Engineer: The target is DUF5655 domain-containing protein, from unclassified Euryarchaeota, and the binder is a minibinder.
Target sequence: MTAWKRAGREPRQLINEWLASLQRVAAERGDHVVMRVNRNWIAFRSENQRRAFAEIRPTRYRVEVFILPERRSLSDPAGIARPSPRTQGWNWFRTKFHVVGNGHGKAALSLIRQSYTSPSVRTSRSRMRTKGRQSRLETAVSRDGGIVDEDDK
Starting binder sequence: QLFAELSGHTARIIRQLLRLYHERNEAYEKIDETEGDPEDEKKADAAYQEFFDIVNAYDPEDRELIMRLFEEAVEEEEQ

Predicted complex (target, then binder):
């Protein structure tokens, strides 16, 4: 069963409305946004950015969405966005929210649109490399933990 | 440690979920380095699909427990 087949009627309508709006925004920027349906999620993907900017997990009545920007960098007047737990956002989808019924469909679209249009925390590596060390390069922080040598089990 | 408290079966499931989590992270790091090689995106998507295929094979109550244990295992690794 795919994530789309799992979705109820209202979640499907919301997702289609979001996609149509994002495709109009993308066309203005010379881009194409596609929806990819997998077994466990739906992704909105930018062809120019070559990446997903939203992951969507619909149920019968609810749509859970993960997006790239940190919560603190978003405009969210409706107050629906929350930080992602790291294991749910996989270190790069920093914000999550959910929509039940048709309540916050437009607020959700605004957040998804911000993910599409704003640079993520993990911006293009080629642009960061051109600017030298201005990107956040993570050093191997755990490598300095060699002072304490604990069991494997 | 978390694994010392789990049954052998549960411990194997959590280790498998951890491998898939790391495979997806590694694939996405390569996507950033190679500016979107489609092969790396396919690897990331495959790891993500397999992760949730394992989780979704459980009843809802067990899914909650498995995901909580997985999250604890990730936190333990990163300490």
């Amino acid at each position: 069963m795919t994530a789309w087949k799992r979705a109820g009627r209202e979640p499907r309508q919301l997702i289609n409305e979001w996609l149509a709006s994002l495709q109009r925004v993308a066309a203005e920027r010379g881009d194409h946004v596609v929806m990819r349906v997998n077994r466990n999620w739906i992704a909105f993907r930018s062809e120019n950015q070559r990446r997903a900017f939203a992951e969507i997990r619909p149920t019968r009545y609810r749509v859970e969405v993960f997006i790239l920007p940190e919560r603190r960098s978003l405009s969210d007047p409706a107050g629906i966005a929350r930080p992602s737990p790291r294991t749910q956002g996989w270190n790069w989808f920093r914000t999550k929210f959910h929509v039940v019924g048709n309540g916050h469909g437009k607020a959700a679209l605004s957040l998804i649109r911000q993910s599409y249009t704003s640079p993520s925390v993990r911006t293009s590596r080629s642009r960061m490399r051109t600017k030298g060390r201005q990107s956040r390069l993570e050093t191997a922080v755990s490598r300095d933990g060699g002072i304490v040598d604990e069991d494997d089990k | 440690q978390l694994f010392a408290e789990l049954s052998g079966h549960t411990a194997r499931i959590i280790r498998q979920l951890l491998r898939l989590y790391h495979e997806r992270n590694e694939a996405y790091e390569k996507i950033d380095e190679t500016e979107g090689d489609p092969e790396d995106e396919k690897k990331a998507d495959a790891a993500y699909q397999e992760f949730f295929d394992i989780v979704n094979a459980y009843d809802p109550e067990d899914r909650e427990l498995i995901m909580r244990l997985f999250e604890e295992a990730v936190e333990e690794e990163e300490q």

Analyst: Everything we say here about structure and binding is computed, not measured.

Engineer: The starting design is the first baseline. Trial 1 makes two mutations in the binder's second helix, Glu41→Asp and Phe52→His. What do the old residues touch, and should I expect the pair to boost binding?

Analyst: The model finds no trustworthy placement for the starting design, so I can't quote contacts for either old residue. As for a boost, no: predicted binding is about unchanged, and the baseline stays. In the variant's pose, Asp41 forms a salt bridge with the target's Arg45, while His52 rests against the target's Asn40 and hydrogen-bonds to its Arg57. Asp41 keeps the negative charge of Glu41, which may be why little is lost.

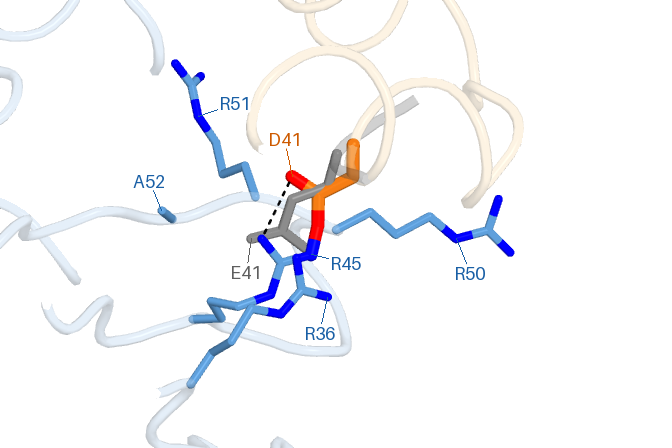
Close-up of Glu41→Asp with the target's Arg36, Arg45, Arg50, Arg51 and Ala52; the old side chain is gray, the new one orange and the target's residues blue. Here and below, any dashes link polar atoms that lie close in one sampled model; the text follows the consensus of the predictions, so the two can differ.

Engineer: Trial 2 goes back to the starting design and changes two neighbors in the first helix, Tyr28→Phe and Glu29→Ala. Their old contacts are equally unknown. Could the pair give the binder a tighter hold on the target?

Analyst: No, the predicted hold stays similar, and the baseline is kept. Phe28 sits against the target's Trp92 and Phe93, and Ala29 also meets Trp92. Nonpolar side chains plausibly suit those aromatic rings, but here that brings no predicted gain.

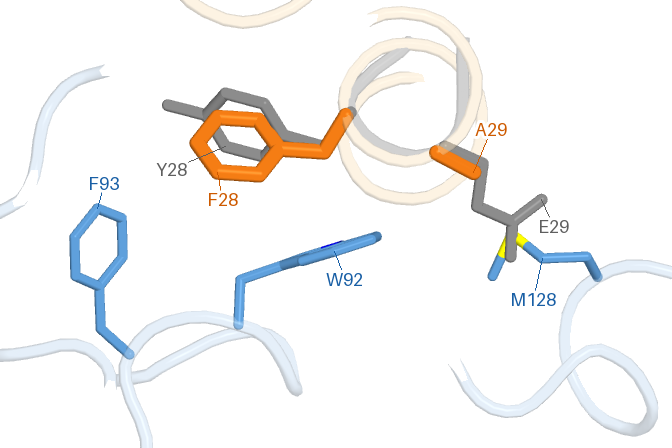
Close-up of Tyr28→Phe and Glu29→Ala, with the target's Trp92, Phe93 and Met128.

Engineer: Trial 3 combines Gly36→Leu, in the loop between the first two helices, with Phe52→Tyr in the second helix. The baseline still offers no reliable contacts for them. Can this pair be regarded as beneficial for engagement of the target?

Analyst: No, it is predicted to be detrimental, so the baseline stands. The variant has no dependable pose either, so nothing shows which mutation does the harm, or how.

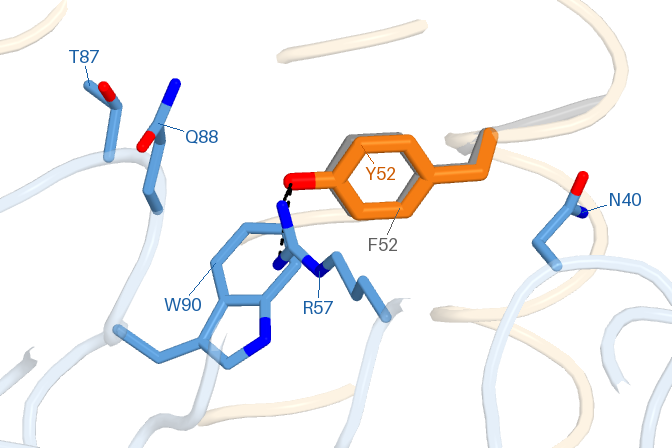
Close-up of Phe52→Tyr, with the target's Asn40, Arg57, Thr87, Gln88 and Trp90.

Engineer: Trial 4 changes two first-helix residues, Arg15→Met and Asn25→Gln, again with no known starting contacts. If this variant were made, would it lose grip on the target?

Analyst: Yes, its grip is predicted to loosen, and the baseline is unchanged. With no firm pose before or after, the contacts leave the decline unexplained.

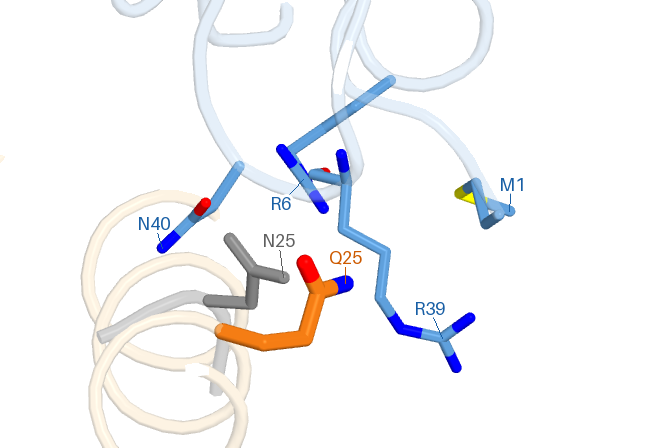
Close-up of Asn25→Gln, with the target's Met1, Arg6, Arg39 and Asn40.

Engineer: For trial 5 I'm planning to introduce Glu41→Gln in the second helix and Glu71→Asp in the third. Neither glutamate has a contact we can trust yet. What happens to binding?

Analyst: Predicted binding decreases, and the mutations are dropped. No reliable contacts emerge. Gln41 lacks the negative charge of Glu41, a possible cost beside an arginine-rich target, but Glu71→Asp may contribute too.

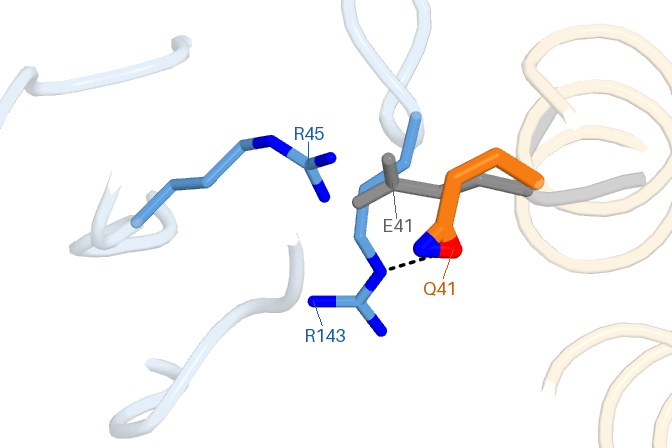
Close-up of Glu41→Gln, with the target's Arg45 and Arg143.

Engineer: Trial 6 tests Glu41→Gln alone on the same baseline, where that glutamate's contacts remain unknown. Give a verdict: tighter, looser, or same binding?

Analyst: Looser, by prediction, so Glu41 stays. This isolates the mutation: it is enough to cause a decline without any change at 71. There is still no dependable pose, but the lost charge is a reasonable suspect, since aspartate, which keeps the charge, was part of a pair that held level.

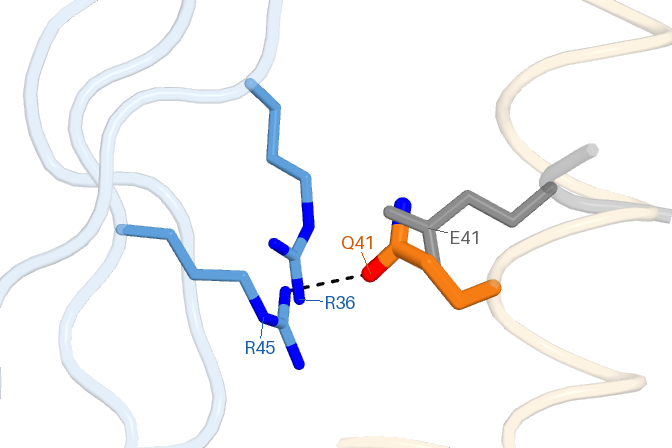
Close-up of Glu41→Gln on its own, with the target's Arg36 and Arg45.

Engineer: Trial 7 pairs Gln49→Gly in the second helix with Phe70→Leu in the third, both without established contacts. Should I expect a boost in binding?

Analyst: No, expect a predicted decline; the baseline remains. The model gives no firm pose. Glycine removes a whole side chain and leucine removes an aromatic ring, so either could matter, and the trial can't separate them.

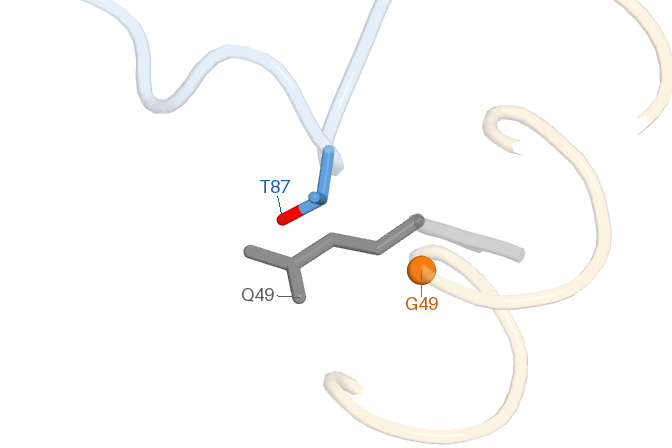
Close-up of Gln49→Gly, with the target's Thr87.

Engineer: Trial 8 places two large aromatics: Arg15→Trp in the first helix and Asp53→Tyr in the second. The old residues' contacts are again unresolved. Could they give a tighter hold?

Analyst: No, the predicted hold is looser, and neither is carried forward. No trustworthy contacts appear. Tyrosine can't replace aspartate's negative charge, which may hurt against so many arginines, though the tryptophan could equally be at fault.

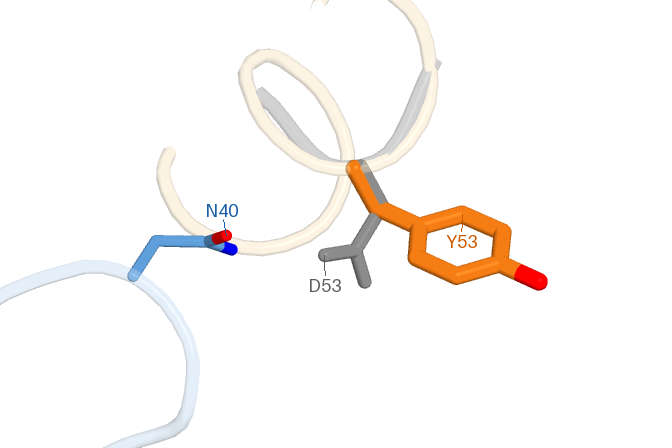
Close-up of Asp53→Tyr, with the target's Asn40.

Engineer: Trial 9 brings back Tyr28→Phe in the first helix, now with Glu71→Ile in the third. The baseline is still the starting design, with no contacts to cite. Is the pair beneficial for engagement?

Analyst: No, it is predicted to be detrimental, and the baseline holds. No reliable pose forms. Since Tyr28→Phe held level beside Glu29→Ala, the exchange of a charged glutamate for isoleucine may be the problem, but that is only a guess.

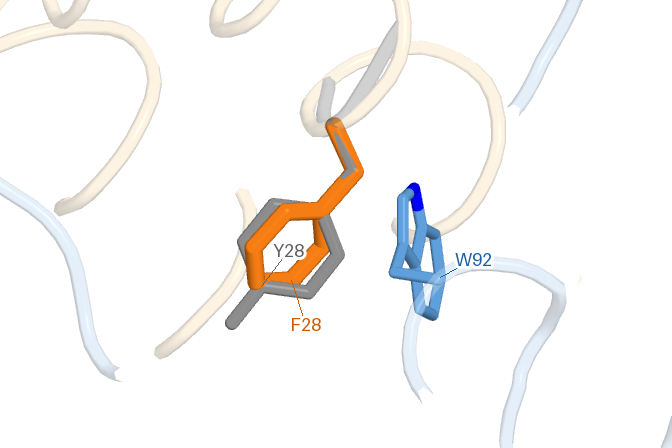
Close-up of Tyr28→Phe, with the target's Trp92.

Engineer: Trial 10 is a single mutation at the very start of the chain, in a loop: Gln1→Glu. We have no contact on file for Gln1. Would this variant lose its grip?

Analyst: No, its predicted grip stays the same, and the baseline does too. Glu1 makes no lasting contact with the target, which fits the lack of effect.

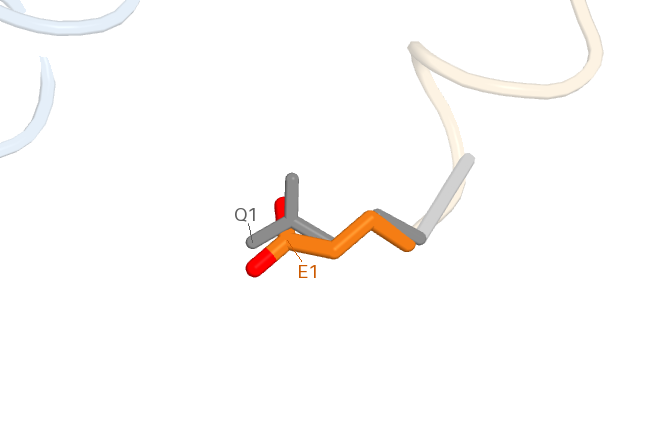
Close-up of Gln1→Glu, with no target residue near enough to be drawn.

Engineer: Trial 11 is Asn25→Thr alone, in the first helix, with the old contacts still unknown. I'm planning to introduce it; what happens to binding?

Analyst: Predicted binding decreases, so Asn25 is retained. Neither the asparagine nor the threonine has a reliably placed contact, so the cause stays open.

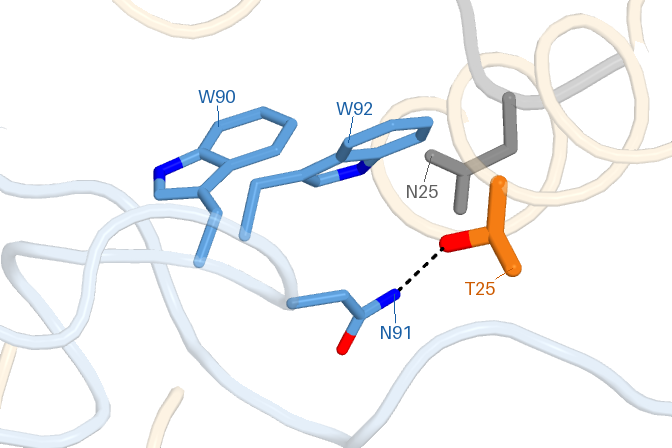
Close-up of Asn25→Thr, with the target's Trp90, Asn91 and Trp92.

Engineer: Trial 12 makes Asp32→Gln near the end of the first helix and Phe51→Tyr in the second, starting from the same unplaced baseline. Tighter, looser, or same?

Analyst: Tighter, by prediction, and this variant becomes the new baseline. Gln32 hydrogen-bonds to the target's Arg51 and Ser120 and lies against its Trp92, while Tyr51 meets Trp90. A polar amide and an aromatic ring plausibly suit those neighbors, but the two mutations share the credit.

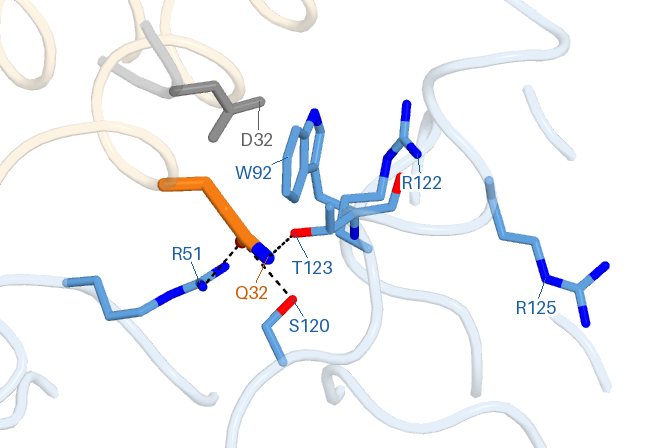
Close-up of Asp32→Gln, with the target's Arg51, Trp92, Ser120, Arg122, Thr123 and Arg125.

Engineer: Trial 13 tries Tyr28→Phe alone on that new baseline. Tyr28, in the first helix, now has contacts: it lies against the target's Trp92 and Phe93. Should I expect a boost?

Analyst: Yes, a boost is predicted, and Phe28 joins the baseline. It touches the same two aromatics, while the pose shifts and the binder's Tyr48 loses a hydrogen bond to the target's Glu55. Dropping a polar hydroxyl beside aromatic rings may help, though the contact list alone doesn't explain the gain.

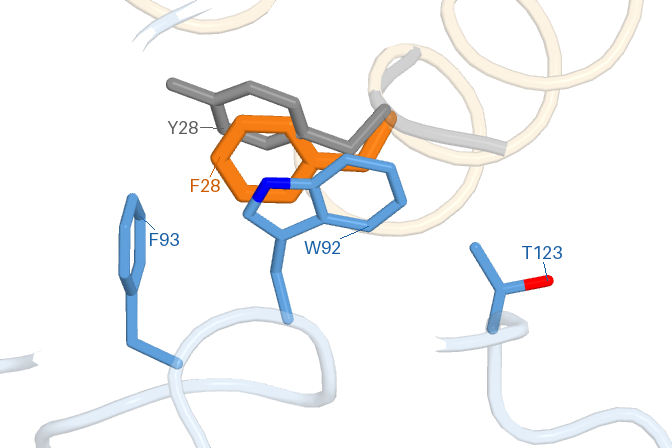
Close-up of Tyr28→Phe, with the target's Trp92, Phe93 and Thr123.

Engineer: Trial 14 mutates that new residue, Phe28→His, together with Phe52→Tyr in the second helix. Phe28 sits on the target's Trp92 and Phe93; Phe52 sits on its Asn40, Trp41 and Arg57. Could this pair tighten the hold?

Analyst: No, the hold is predicted to be far looser, and both phenylalanines stay. His28 keeps Trp92, adding a hydrogen bond to it, but loses Phe93. Tyr52 has no steady contact. The pose moves: Asp45 gains Asn38, Tyr48 gains Asn40 and Glu71 hydrogen-bonds to Thr87, while Gln49 loses Trp41 and Asp53 loses its salt bridge with Arg39. More polar rings may fit these nonpolar contacts poorly, but the two effects can't be split.

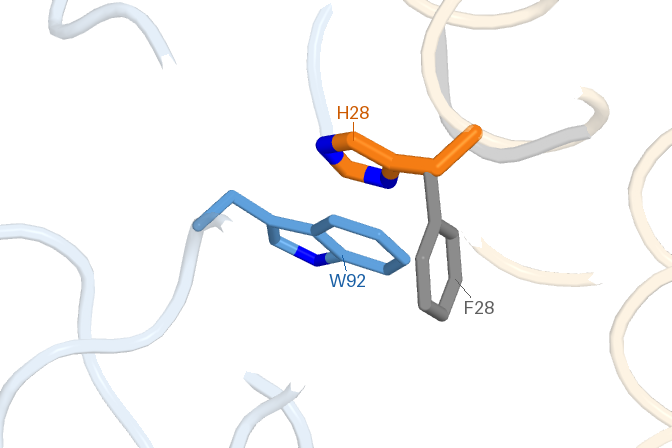
Close-up of Phe28→His, with the target's Trp92.

Engineer: Trial 15 makes Asn25→Val in the first helix and Tyr48→Leu in the second. Asn25 hydrogen-bonds to the backbone of the target's Asn91 and packs against that residue. Tyr48 contacts the target's Trp41, Glu55 and Trp90 and hydrogen-bonds to Arg57. Is the pair beneficial?

Analyst: Yes, it is predicted to be strongly beneficial, and both mutations enter the baseline. Val25 only grazes Trp90 and Asn91, while Leu48 nestles against Trp41 and Trp90. In the shifted pose, Tyr51 gains a hydrogen bond to Gln88 and Phe70 reaches Trp90, but Tyr21 loses its hydrogen bond to Asn91 and Asp45 comes near the like-charged Glu55. Nonpolar side chains probably suit the tryptophans; which mutation matters more is unknown.

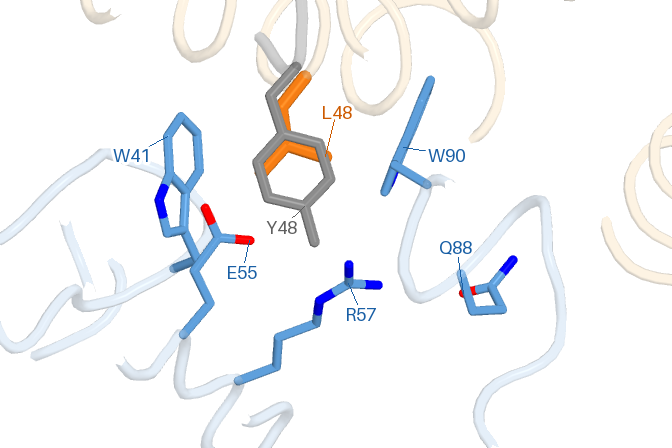
Close-up of Tyr48→Leu, with the target's Trp41, Glu55, Arg57, Gln88 and Trp90.

Engineer: Trial 16 changes Arg24→Val and Glu33→Asp, both in the first helix. Arg24 forms a salt bridge with the target's Glu55 and lies along Trp90; Glu33 has only a marginal contact with Arg127. Would the variant lose grip?

Analyst: Yes, its grip is predicted to loosen greatly, and the baseline stays. The model no longer finds a dependable pose. Valine can't pair its charge with Glu55 as arginine does, a likely factor, though Glu33→Asp is also present.

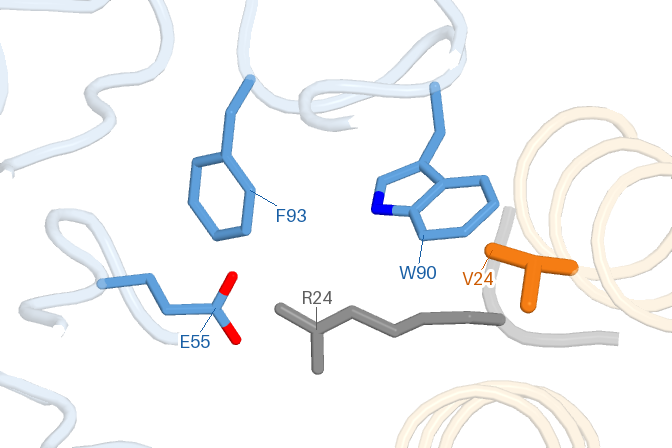
Close-up of Arg24→Val, with the target's Glu55, Trp90 and Phe93.

Engineer: For trial 17 I'm planning to introduce Asp45→Pro in the second helix. Asp45 forms a salt bridge with the target's Arg36 and touches Trp41, though it also sits near the like-charged Glu55. What happens to binding?

Analyst: Predicted binding decreases sharply, so Asp45 stays. The confident pose disappears. Proline has no charge to offer Arg36 and tends to disrupt helices, so either loss could be responsible.

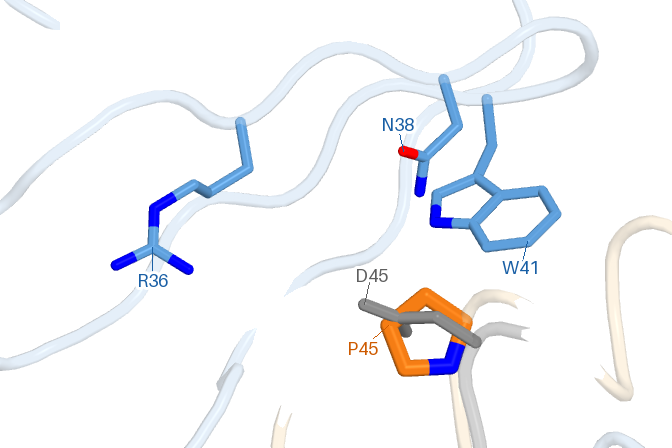
Close-up of Asp45→Pro, with the target's Arg36, Asn38 and Trp41.

Engineer: Trial 18 is Tyr21→Val in the first helix. The tyrosine rests on the target's Thr87 and Trp90. Tighter, looser, or same?

Analyst: Much looser, by prediction, and Tyr21 is kept. Val21 still meets Trp90 but not Thr87. As the pose shifts, Phe70 loses Trp90, and Glu71 loses both Pro85 and its hydrogen bond to the backbone of Arg86. The smaller side chain, with no aromatic ring, probably supports this area less well.

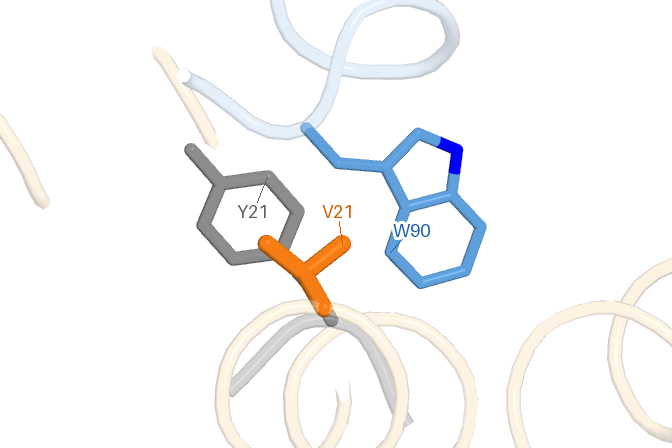
Close-up of Tyr21→Val, with the target's Trp90.

Engineer: Trial 19 returns to the first helix with Arg24→Gln alone. Arg24 still has its salt bridge with the target's Glu55 and its contact with Trp90. Should I expect a boost?

Analyst: No, expect a large predicted decline; the baseline keeps Arg24. The confident pose is lost again. Glutamine is polar but uncharged, so the missing positive charge is the likeliest reason, and here no second mutation clouds the picture.

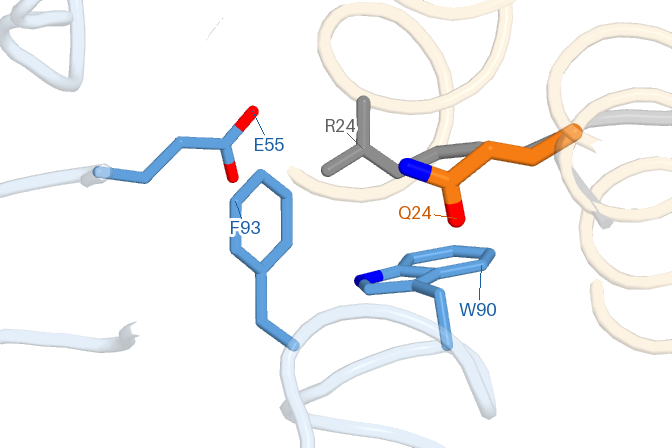
Close-up of Arg24→Gln, with the target's Glu55, Trp90 and Phe93.

Engineer: Which design is the overall best, then?

Analyst: The baseline from trial 15, predicted to bind far better than the start and with a confident modelled interface. It carries Asn25→Val, Tyr28→Phe, Asp32→Gln, Tyr48→Leu and Phe51→Tyr.
Final binder sequence: QLFAELSGHTARIIRQLLRLYHERVEAFEKIQETEGDPEDEKKADAALQEYFDIVNAYDPEDRELIMRLFEEAVEEEEQ

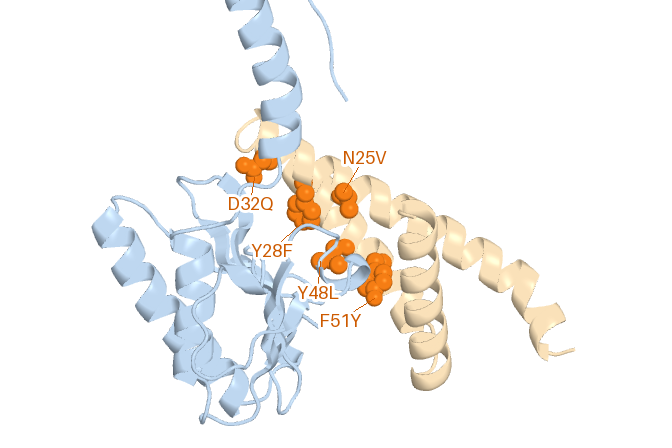
The whole final complex, with the target pale blue, the binder pale orange and the side chains that differ from the start shown as orange spheres.

Engineer: What does this target want from a binder?

Analyst: The predictions favor nonpolar and aromatic side chains against the target's aromatic patch. Phe28 covers Trp92 and Phe93, Leu48 lies on Trp41 and Trp90, and Tyr21, Tyr51 and Phe70 gather around Trp90. Tyr21 shouldn't shrink to valine. Phe52, on Asn40, Trp41 and Arg57, is best left alone: tyrosine there appeared only in declining pairs, and histidine in a pair that merely held level.

Around that patch, charges should be matched. Arg24 pairs with the target's Glu55, and neither valine nor glutamine keeps the predicted binding, though only glutamine was tested alone. Glu41 bridges Arg36 and Arg45, so a negative charge is favored there and glutamine is not. Asp45 pairs with Arg36, and proline should be avoided at that position. Asp53 with Arg39 and Glu78 with Arg86 follow the same logic, but with less evidence: Asp53 was changed only alongside another residue, and Glu78 never was.

Glu71 hydrogen-bonds to Thr87 and to the backbone of Arg86 and Thr87, so it is sensible to keep, although it too was only changed in pairs. At position 25, valine is favored in company with Leu48, while threonine alone in the starting design is not. Whether any of this holds for real molecules is still unknown.